# Sequential mutations in an antibody Fv modelled against a Phytoplasma DnaB-like helicase domain

The target was the N-terminal domain-containing protein of a DnaB-like DNA helicase from Phytoplasma; helicases of this family unwind DNA during replication. The binder was an antibody Fv with a heavy (VH) and a light (VL) chain, each numbered sequentially from its first residue.

Target sequence: MIEAERALLGVVLLNPKIISLVFNEITETDFYSPHHKYIFKAMKTLHQNNKEIDYVSISAILENEKLLKQIGGIDYLNELSYSMPSPRHLETYIDLIKETSLKR

Starting antibody sequence: VH: QVQLQESGPGLVKPSETLSLTCTVSGGSIINPRVEWGWIRQPPGKGLEWIGSIFVRGNTEYNPSLKSRVTISVDTSKNQFSLKMNSMTAADTAVYYCARLDLLDVEDASIYLTFLFAYWGQGTLVTVSS VL: QSALTQPPSVSGAPGQRVAISCTGSSANIGRGRYVHWYQQLPRTAPKLLIYGNSNRPSGVPDRFSGSQSGTSASLVITGLQPEDEADYFCQSYDSTLSAEVFGTGTKVTVL

Predicted complex (target, then binder):
Amino acid sequence: MIEAERALLGVVLLNPKIISLVFNEITETDFYSPHHKYIFKAMKTLHQNNKEIDYVSISAILENEKLLKQIGGIDYLNELSYSMPSPRHLETYIDLIKETSLKR
Amino acid sequence: QVQLQESGPGLVKPSETLSLTCTVSGGSIINPRVEWGWIRQPPGKGLEWIGSIFVRGNTEYNPSLKSRVTISVDTSKNQFSLKMNSMTAADTAVYYCARLDLLDVEDASIYLTFLFAYWGQGTLVTVSS
Amino acid sequence: QSALTQPPSVSGAPGQRVAISCTGSSANIGRGRYVHWYQQLPRTAPKLLIYGNSNRPSGVPDRFSGSQSGTSASLVITGLQPEDEADYFCQSYDSTLSAEVFGTGTKVTVL
């Protein structure tokens, strides 16, 4: 559950162009973790404004909203991408997040 | 431009382990947008995906071969390798290494696919006594 | 048995049109499941010819075109030329087999 959320966010950080596919399937309310909701919403804001999605730009939005420390700072964003989750499993991560969201 | 070259023995005895290496040049093997894969083709027959490896060691194997296949990466040599145990005559084939690229189509559904963008020249492996 | 089935061979005279079918299932073609095509010239490695159902990589002549409908895909060669004589394979991911799958292959013969 939380691991699928971490993997999804990591895949987006490493492959930002896929974010449109993700937005077609899930929203920030589908995430269980409040920290992941904040991160995903920041990604959505960047995408809607045609800005690059990376840990620097996400950190800037979260800092302006006074949420950066809550999610664990830039170090947490680096942690999400460090495991280098494979984009091959994106569908599985999305399905797990949606399934868990529906059960709530 | 990325180039791939297979190396390894062309003859393997039955029941022994095949060991092949693919050397990647013209680009780094560390790439979060690609996988590195092995495909085989028995003489005069079709293509069979053996498996793929993503950077940091996440692997995907064809379930039909999974019990006897190991794919690994050596980032210091910019290489990845195939080991296949318990070889039989049915395993005689040309073995290719390849780079698998993620298809990036924003108007698609969530079913992402990989395409085999670059192939090595292939190496024939014969399993014979 | 094969997840992606192709005719074993097709033939045409120079200048003619040939079509190669790739018949699959809901597990491997359609609904966002993409088909890629490879050309394999004699005694050489396969080479990417068409990706994402219908896109041509740089350097592939526009006489090659791909399409997908339902659970099938098609590769069309118009203006057939002698250098088009090769084996052609479709490829997709099969979610039931959990594997990348290649079609059975089609030999194109130029008469």

All structures and all binding changes described here were computed; none was confirmed by measurement.

## The modelled site

The target surface combined helical and loop residues. Val11, Leu14, Ile18, Leu21, Leu90 and Ile94 offered nonpolar helical surface, with Lys17, Glu25 and Glu91 adding charge. A loop from Ser83 to His89 contributed Met84, Pro85, Ser86, Pro87 and Arg88, next to Tyr82 at a helix end.

In the starting model, heavy CDR-H3 covered much of the helical surface through Ile110, Tyr111 and Leu112. Heavy Phe54 in CDR-H2 lay against the loop, and heavy Arg56 hydrogen-bonded to target Tyr82. Target Arg88 was met by heavy Glu35, Glu60 and Phe114 and by light Glu100.

Each design below was compared with the parent sequence, meaning the best design up to that point.

## Light E100D

Light Glu100, in CDR-L3, formed a salt bridge with target Arg88. Shortening it to Asp was predicted to be neutral, and the parent sequence was kept. The modelled salt bridge to Arg88 remained, which probably explains the tolerance: the negative charge was preserved.

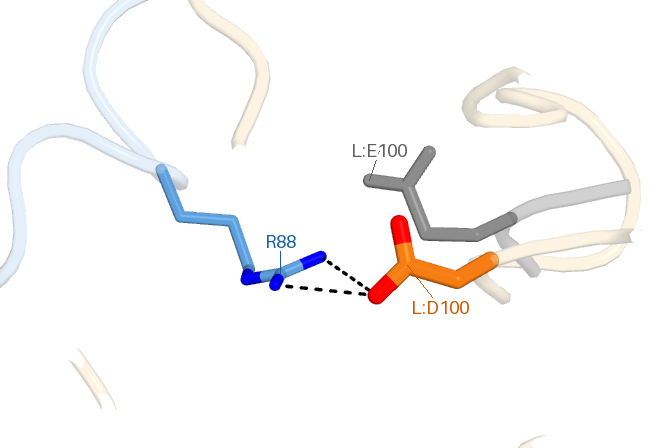
Close-up of light E100D beside target Arg88, with the old side chain in gray, the new one in orange and the target residue in blue. These views use one predicted model apiece and draw its polar contacts as dashes; the text counts only contacts that most of the models share.

## Heavy S52T

Heavy Ser52, in CDR-H2, made only marginal contact with target Arg88. The mutation to Thr kept the hydroxyl and added a methyl group. It was predicted to be deleterious, so Ser52 stayed. The model offered no reliable placement for Thr52, and the contacts do not explain the result; limited room for extra bulk is one possibility.

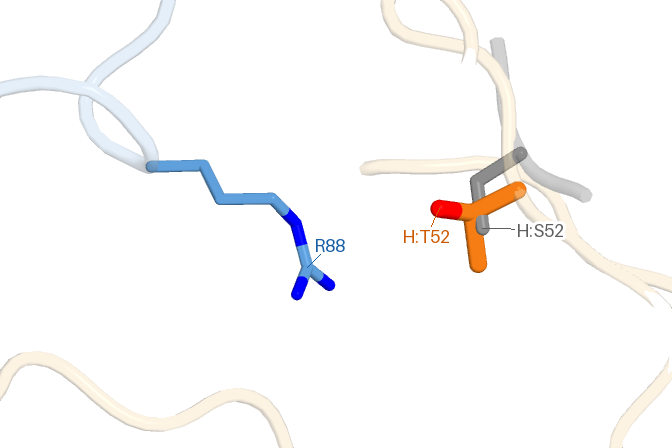
Close-up of heavy S52T near target Arg88.

## Heavy... ## Light E100R

Light Glu100 was again the site, this time with its charge reversed. In the parent sequence it still paired with target Arg88. Replacing it with Arg was predicted to be damaging, and Glu100 was retained. No dependable position for the new side chain emerged. Placing a positive charge near Arg88 would be expected to cause repulsion, in keeping with the tolerance of Asp at this position.

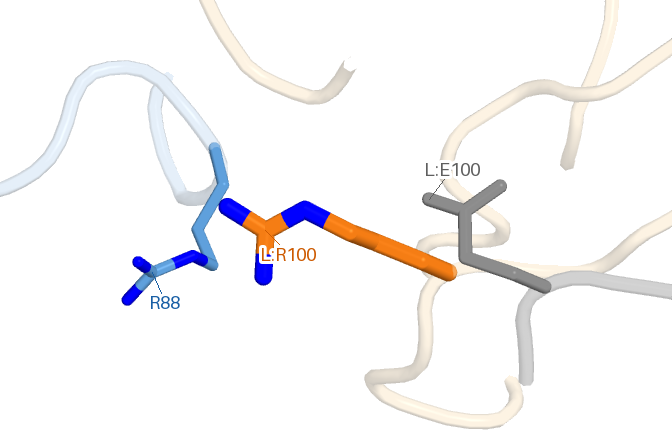
Close-up of light E100R near target Arg88.

## Heavy L102M

Heavy Leu102, in CDR-H3, rested against target Pro87. Its replacement by Met, another nonpolar residue, left predicted affinity about the same, and the parent sequence did not change. Met102 kept the Pro87 contact and also reached target Asn15. The similar size and nonpolar character of the two side chains probably account for the small effect.

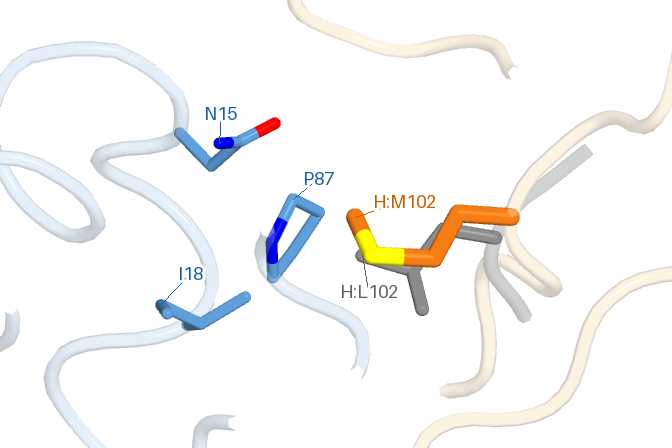
Close-up of heavy L102M with target Asn15, Ile18 and Pro87.

## Heavy F114E

Heavy Phe114, near the end of CDR-H3, placed its aromatic ring against target Arg88. Mutation to Glu introduced a charge opposite to that of Arg88. Even so, predicted affinity was lower, and Phe114 was kept. The model did not settle on a credible pose for Glu114. The possible charge attraction apparently did not make up for losing the large aromatic surface.

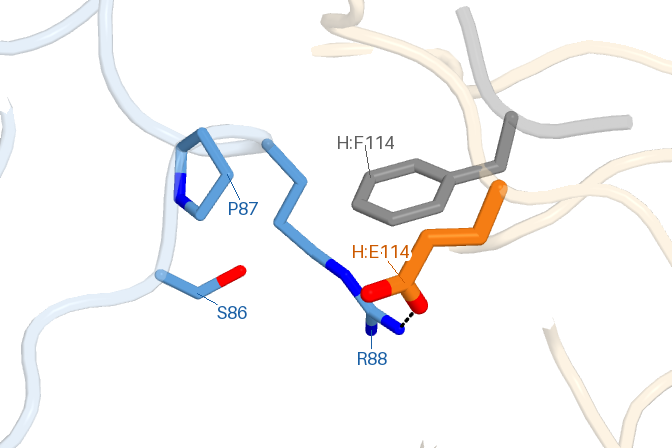
Close-up of heavy F114E with target Ser86, Pro87 and Arg88.

## Heavy F114L

The same Phe114, still in contact with target Arg88, was next changed to Leu, which is nonpolar but not aromatic. The modelled interface deteriorated, and the parent sequence stood. Leu114 could not be placed with confidence. Together with F114E, this suggests that neither nonpolar character nor negative charge alone replaced the aromatic ring.

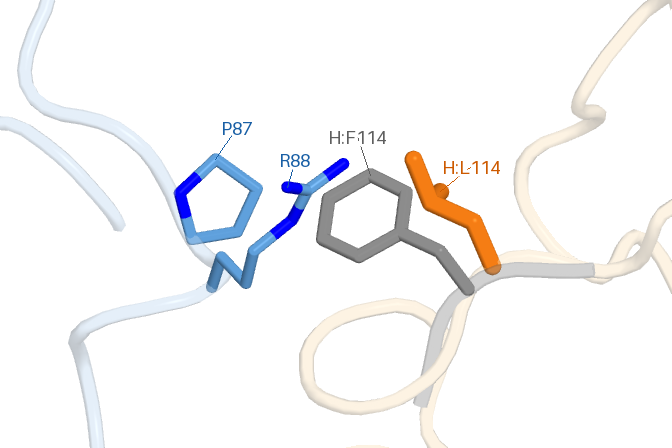
Close-up of heavy F114L with target Pro87 and Arg88.

## Heavy S52R

Heavy Ser52, marginally in contact with target Arg88, was exchanged for the much larger, positively charged Arg. This was predicted to be deleterious, and Ser52 was again retained. The position of Arg52 was not modelled reliably. Added bulk, which S52T also brought, and like charge near Arg88 are both plausible causes.

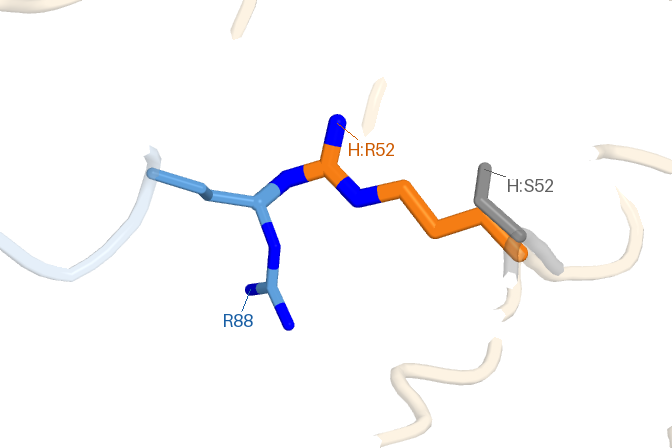
Close-up of heavy S52R near target Arg88.

## Heavy Y111L

Heavy Tyr111, in CDR-H3, lay against target Glu91. Mutation to Leu removed the ring and its hydroxyl. The change was predicted to be tolerated, with no clear gain or loss, so Tyr111 remained. Leu111 instead met target Leu21 and Leu90, and heavy Leu112 gained contact with Asn15. In exchange, contacts were lost between heavy Phe54 and Pro87, heavy Arg56 and Tyr82, and heavy Leu112 and Leu90. The new nonpolar contacts may have offset these losses.

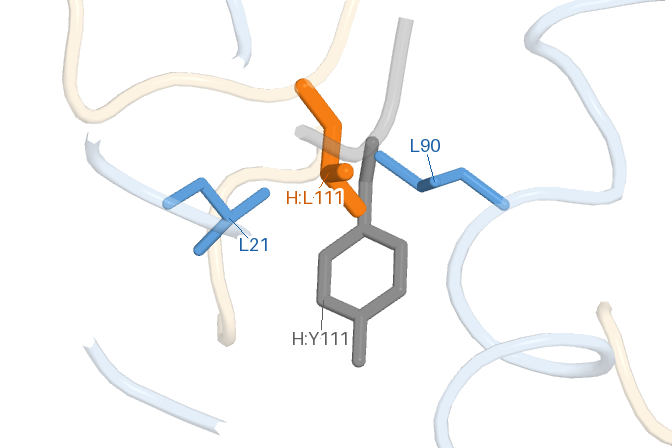
Close-up of heavy Y111L with target Leu21 and Leu90, the old binder laid onto the new pose.

## Heavy I110L + L112I

Two CDR-H3 residues were changed together. Heavy Ile110 touched target Glu25, Glu91 and Ile94, while heavy Leu112 touched Leu90. The pair was predicted to be advantageous and became the new parent sequence. Leu110 now met Leu21, Leu90 and Ile94, and Ile112 met Val11, Pro87, Arg88 and Leu90. Elsewhere, heavy Pro32 gained contact with Tyr82, heavy Arg33 hydrogen-bonded to the backbone of Leu14, and heavy Ala108 reached Lys17, whereas heavy Leu102 lost Pro87. Broader nonpolar contact is a likely reason, but the two mutations were not tested apart, so neither can be credited alone.

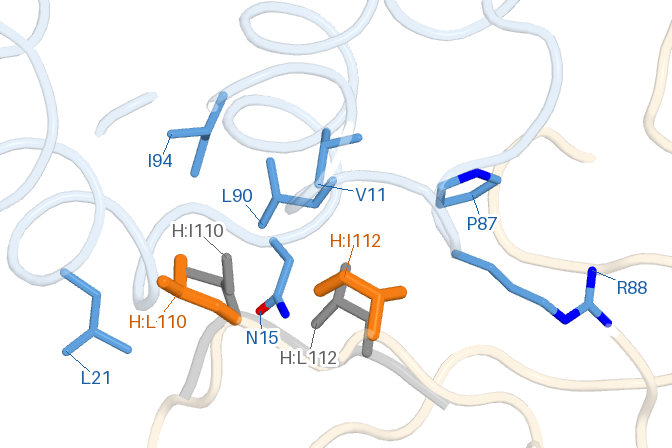
Close-up of heavy I110L + L112I with target Val11, Asn15, Leu21, Pro87, Arg88, Leu90 and Ile94, the old binder laid onto the new pose.

## Heavy V55L

Heavy Val55, in CDR-H2, came only lightly near target Tyr82. Leu extended this nonpolar side chain. Predicted affinity was higher, and V55L was carried forward. Leu55 made fuller contact with Tyr82, and heavy Asn58 gained a hydrogen bond to the backbone of Pro85. The larger nonpolar side chain probably covered more of the tyrosine.

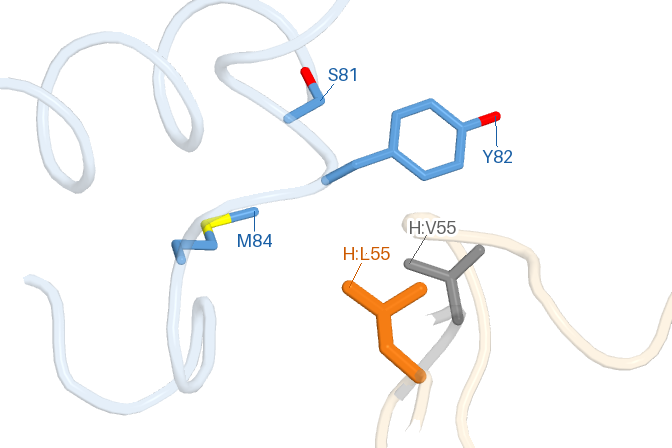
Close-up of heavy V55L with target Ser81, Tyr82 and Met84.

## Heavy E106D

Heavy Glu106, in CDR-H3, formed a salt bridge with target Lys17. Asp kept the negative charge on a shorter side chain. The mutation was predicted to be beneficial and joined the parent sequence. The salt bridge to Lys17 was still present, so the contacts do not show where the gain arose; the shorter side chain may simply have suited the position better.

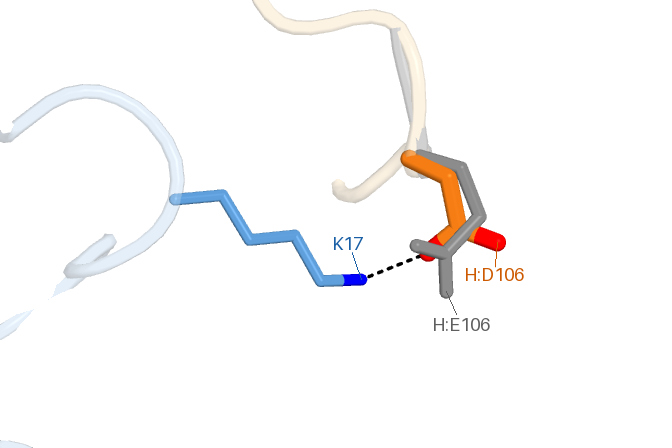
Close-up of heavy E106D with target Lys17.

## Heavy F54Y

By this stage heavy Phe54, in CDR-H2, touched target Met84, Pro85, Ser86 and Pro87. Tyr retained the ring and added a hydroxyl. The modelled interface improved, and F54Y was carried forward. Tyr54 touched the same four residues, while heavy Ile30 lost its contact with Tyr82. The listed contacts do not account for the improvement, although the added polarity may have suited this mixed loop surface.

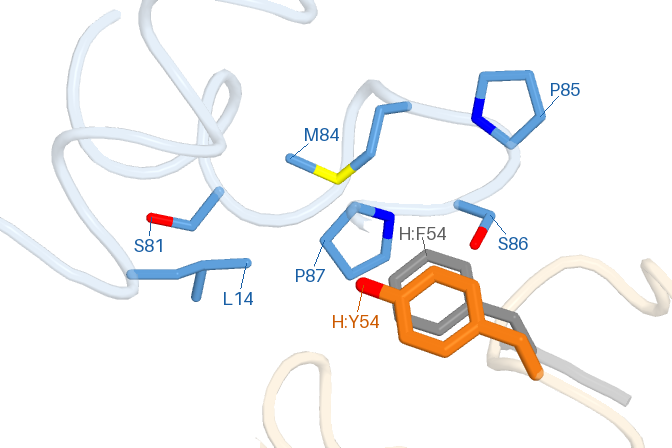
Close-up of heavy F54Y with target Leu14, Ser81, Met84, Pro85, Ser86 and Pro87.

## Heavy V105S

Heavy Val105, in CDR-H3, only grazed target Lys17. Ser replaced its nonpolar side chain with a smaller, polar one. Predicted affinity was much lower, and Val105 was kept. Ser105 had no lasting contact with the target, and the whole binding pose moved. Heavy Pro32 lost Tyr82, and heavy Arg33 lost its contact with Leu14 and its hydrogen bond to that residue's backbone. New contacts included hydrogen bonds to Asn15 from the backbone of Pro32 and from Tyr54, and contact between heavy Leu55 and Met84. So large an effect is not explained by Val105's own slight contact; its nonpolar character may have helped support the loop.

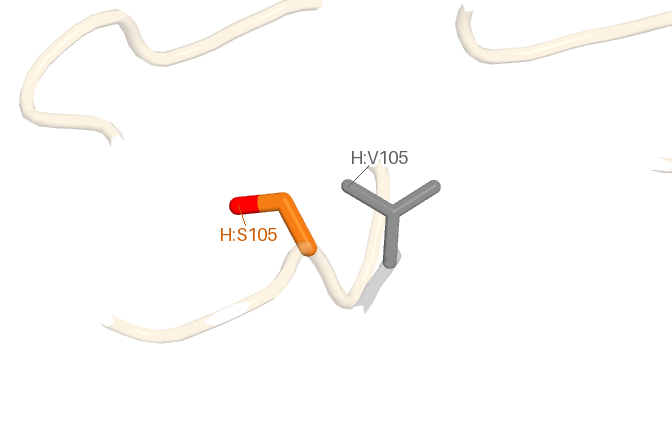
Close-up of heavy V105S, the old binder laid onto the new pose, with no target residue close enough to be drawn.

## Heavy Y54S

Heavy Tyr54, spanning target Met84 to Pro87, was cut back to Ser, which kept a hydroxyl but lost the ring. This was predicted to be strongly damaging, and Tyr54 was retained. Ser54 made no stable contact with the target. Heavy Arg56 gained Tyr82, heavy Asn58 hydrogen-bonded to the backbone of Met84, and heavy Glu60 formed a salt bridge with Arg88. However, heavy Arg33 no longer touched Leu14, and both heavy Asp106 and heavy Ala108 lost Lys17. The missing aromatic surface is the likeliest cause.

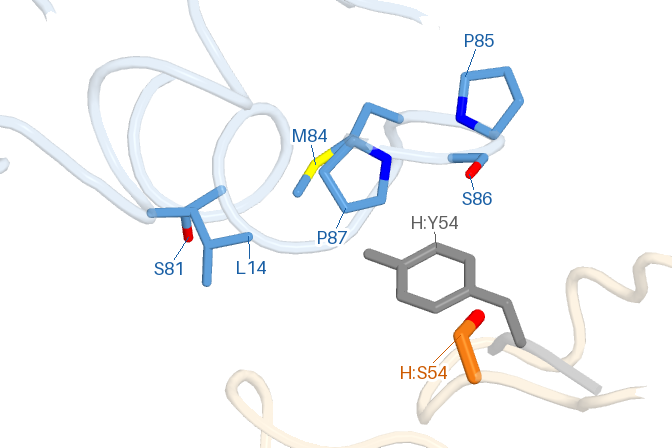
Close-up of heavy Y54S with target Leu14, Ser81, Met84, Pro85, Ser86 and Pro87.

## Heavy Y54H

Tyr54, with the same four loop contacts, was finally changed to His, a smaller and more polar aromatic residue. Predicted affinity was lower, and the parent sequence was unchanged. Of the four contacts, only that with Pro87 remained, and heavy Leu110 lost Glu91. Reduced ring size and greater polarity probably weakened the fit to the loop.

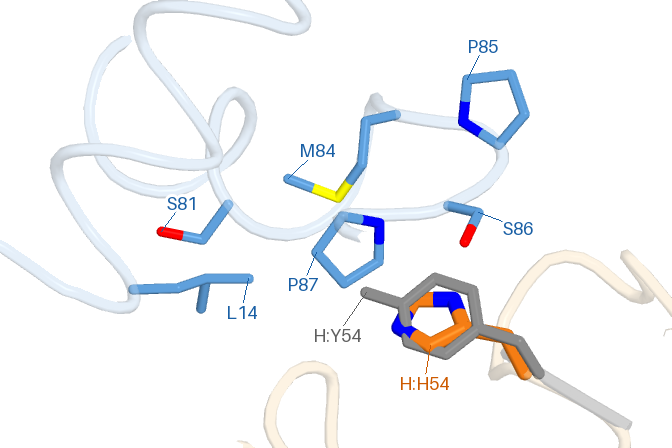
Close-up of heavy Y54H with target Leu14, Ser81, Met84, Pro85, Ser86 and Pro87.

## The final design

The best design overall was the one reached with F54Y. It carried heavy I110L + L112I + V55L + E106D + F54Y, and its predicted affinity was far higher than that of the starting antibody.

Final antibody sequence: VH: QVQLQESGPGLVKPSETLSLTCTVSGGSIINPRVEWGWIRQPPGKGLEWIGSIYLRGNTEYNPSLKSRVTISVDTSKNQFSLKMNSMTAADTAVYYCARLDLLDVDDASLYITFLFAYWGQGTLVTVSS VL: QSALTQPPSVSGAPGQRVAISCTGSSANIGRGRYVHWYQQLPRTAPKLLIYGNSNRPSGVPDRFSGSQSGTSASLVITGLQPEDEADYFCQSYDSTLSAEVFGTGTKVTVL

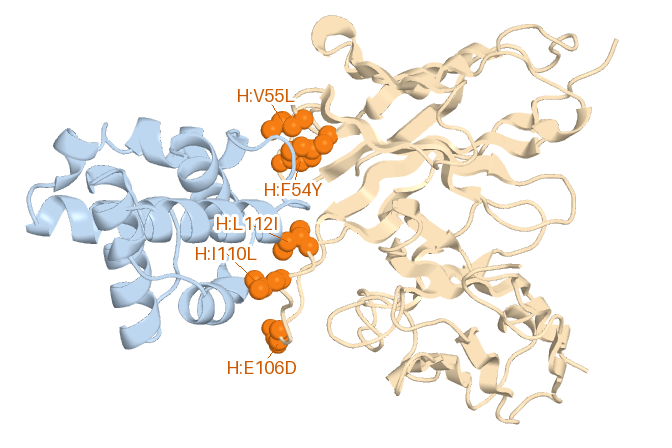
The whole final complex, with the target in pale blue, the binder in pale orange and the side chains that differ from the start shown as orange spheres.

## What this target wants from a binder

The predictions favored a large aromatic residue at heavy 54, against the Met84 to Pro87 loop: Tyr ranked above Phe, His was worse and Ser much worse. Beside it, heavy 55 favored Leu over Val, next to Tyr82. In CDR-H3, Leu110 and Ile112 together suited the nonpolar helical surface around Val11, Leu21, Leu90 and Ile94, though their separate contributions remain unknown. Positions 102 and 111 were more permissive, accepting Met and Leu respectively.

Charge mattered at two places. Near Lys17, a negative residue at heavy 106 was favored, with Asp ahead of Glu; heavy Asp104 also paired with Lys17 in the final model but was never varied. Near Arg88, light 100 accepted either Glu or Asp but not Arg, and heavy 114 favored Phe over both Glu and Leu. Heavy Glu35 also paired with Arg88 but was not tested.

The predictions advised against enlarging heavy Ser52, adding positive charge close to Arg88, or trimming the aromatic residue at heavy 54. They also favored keeping heavy Val105 nonpolar, although its slight target contact leaves the reason uncertain.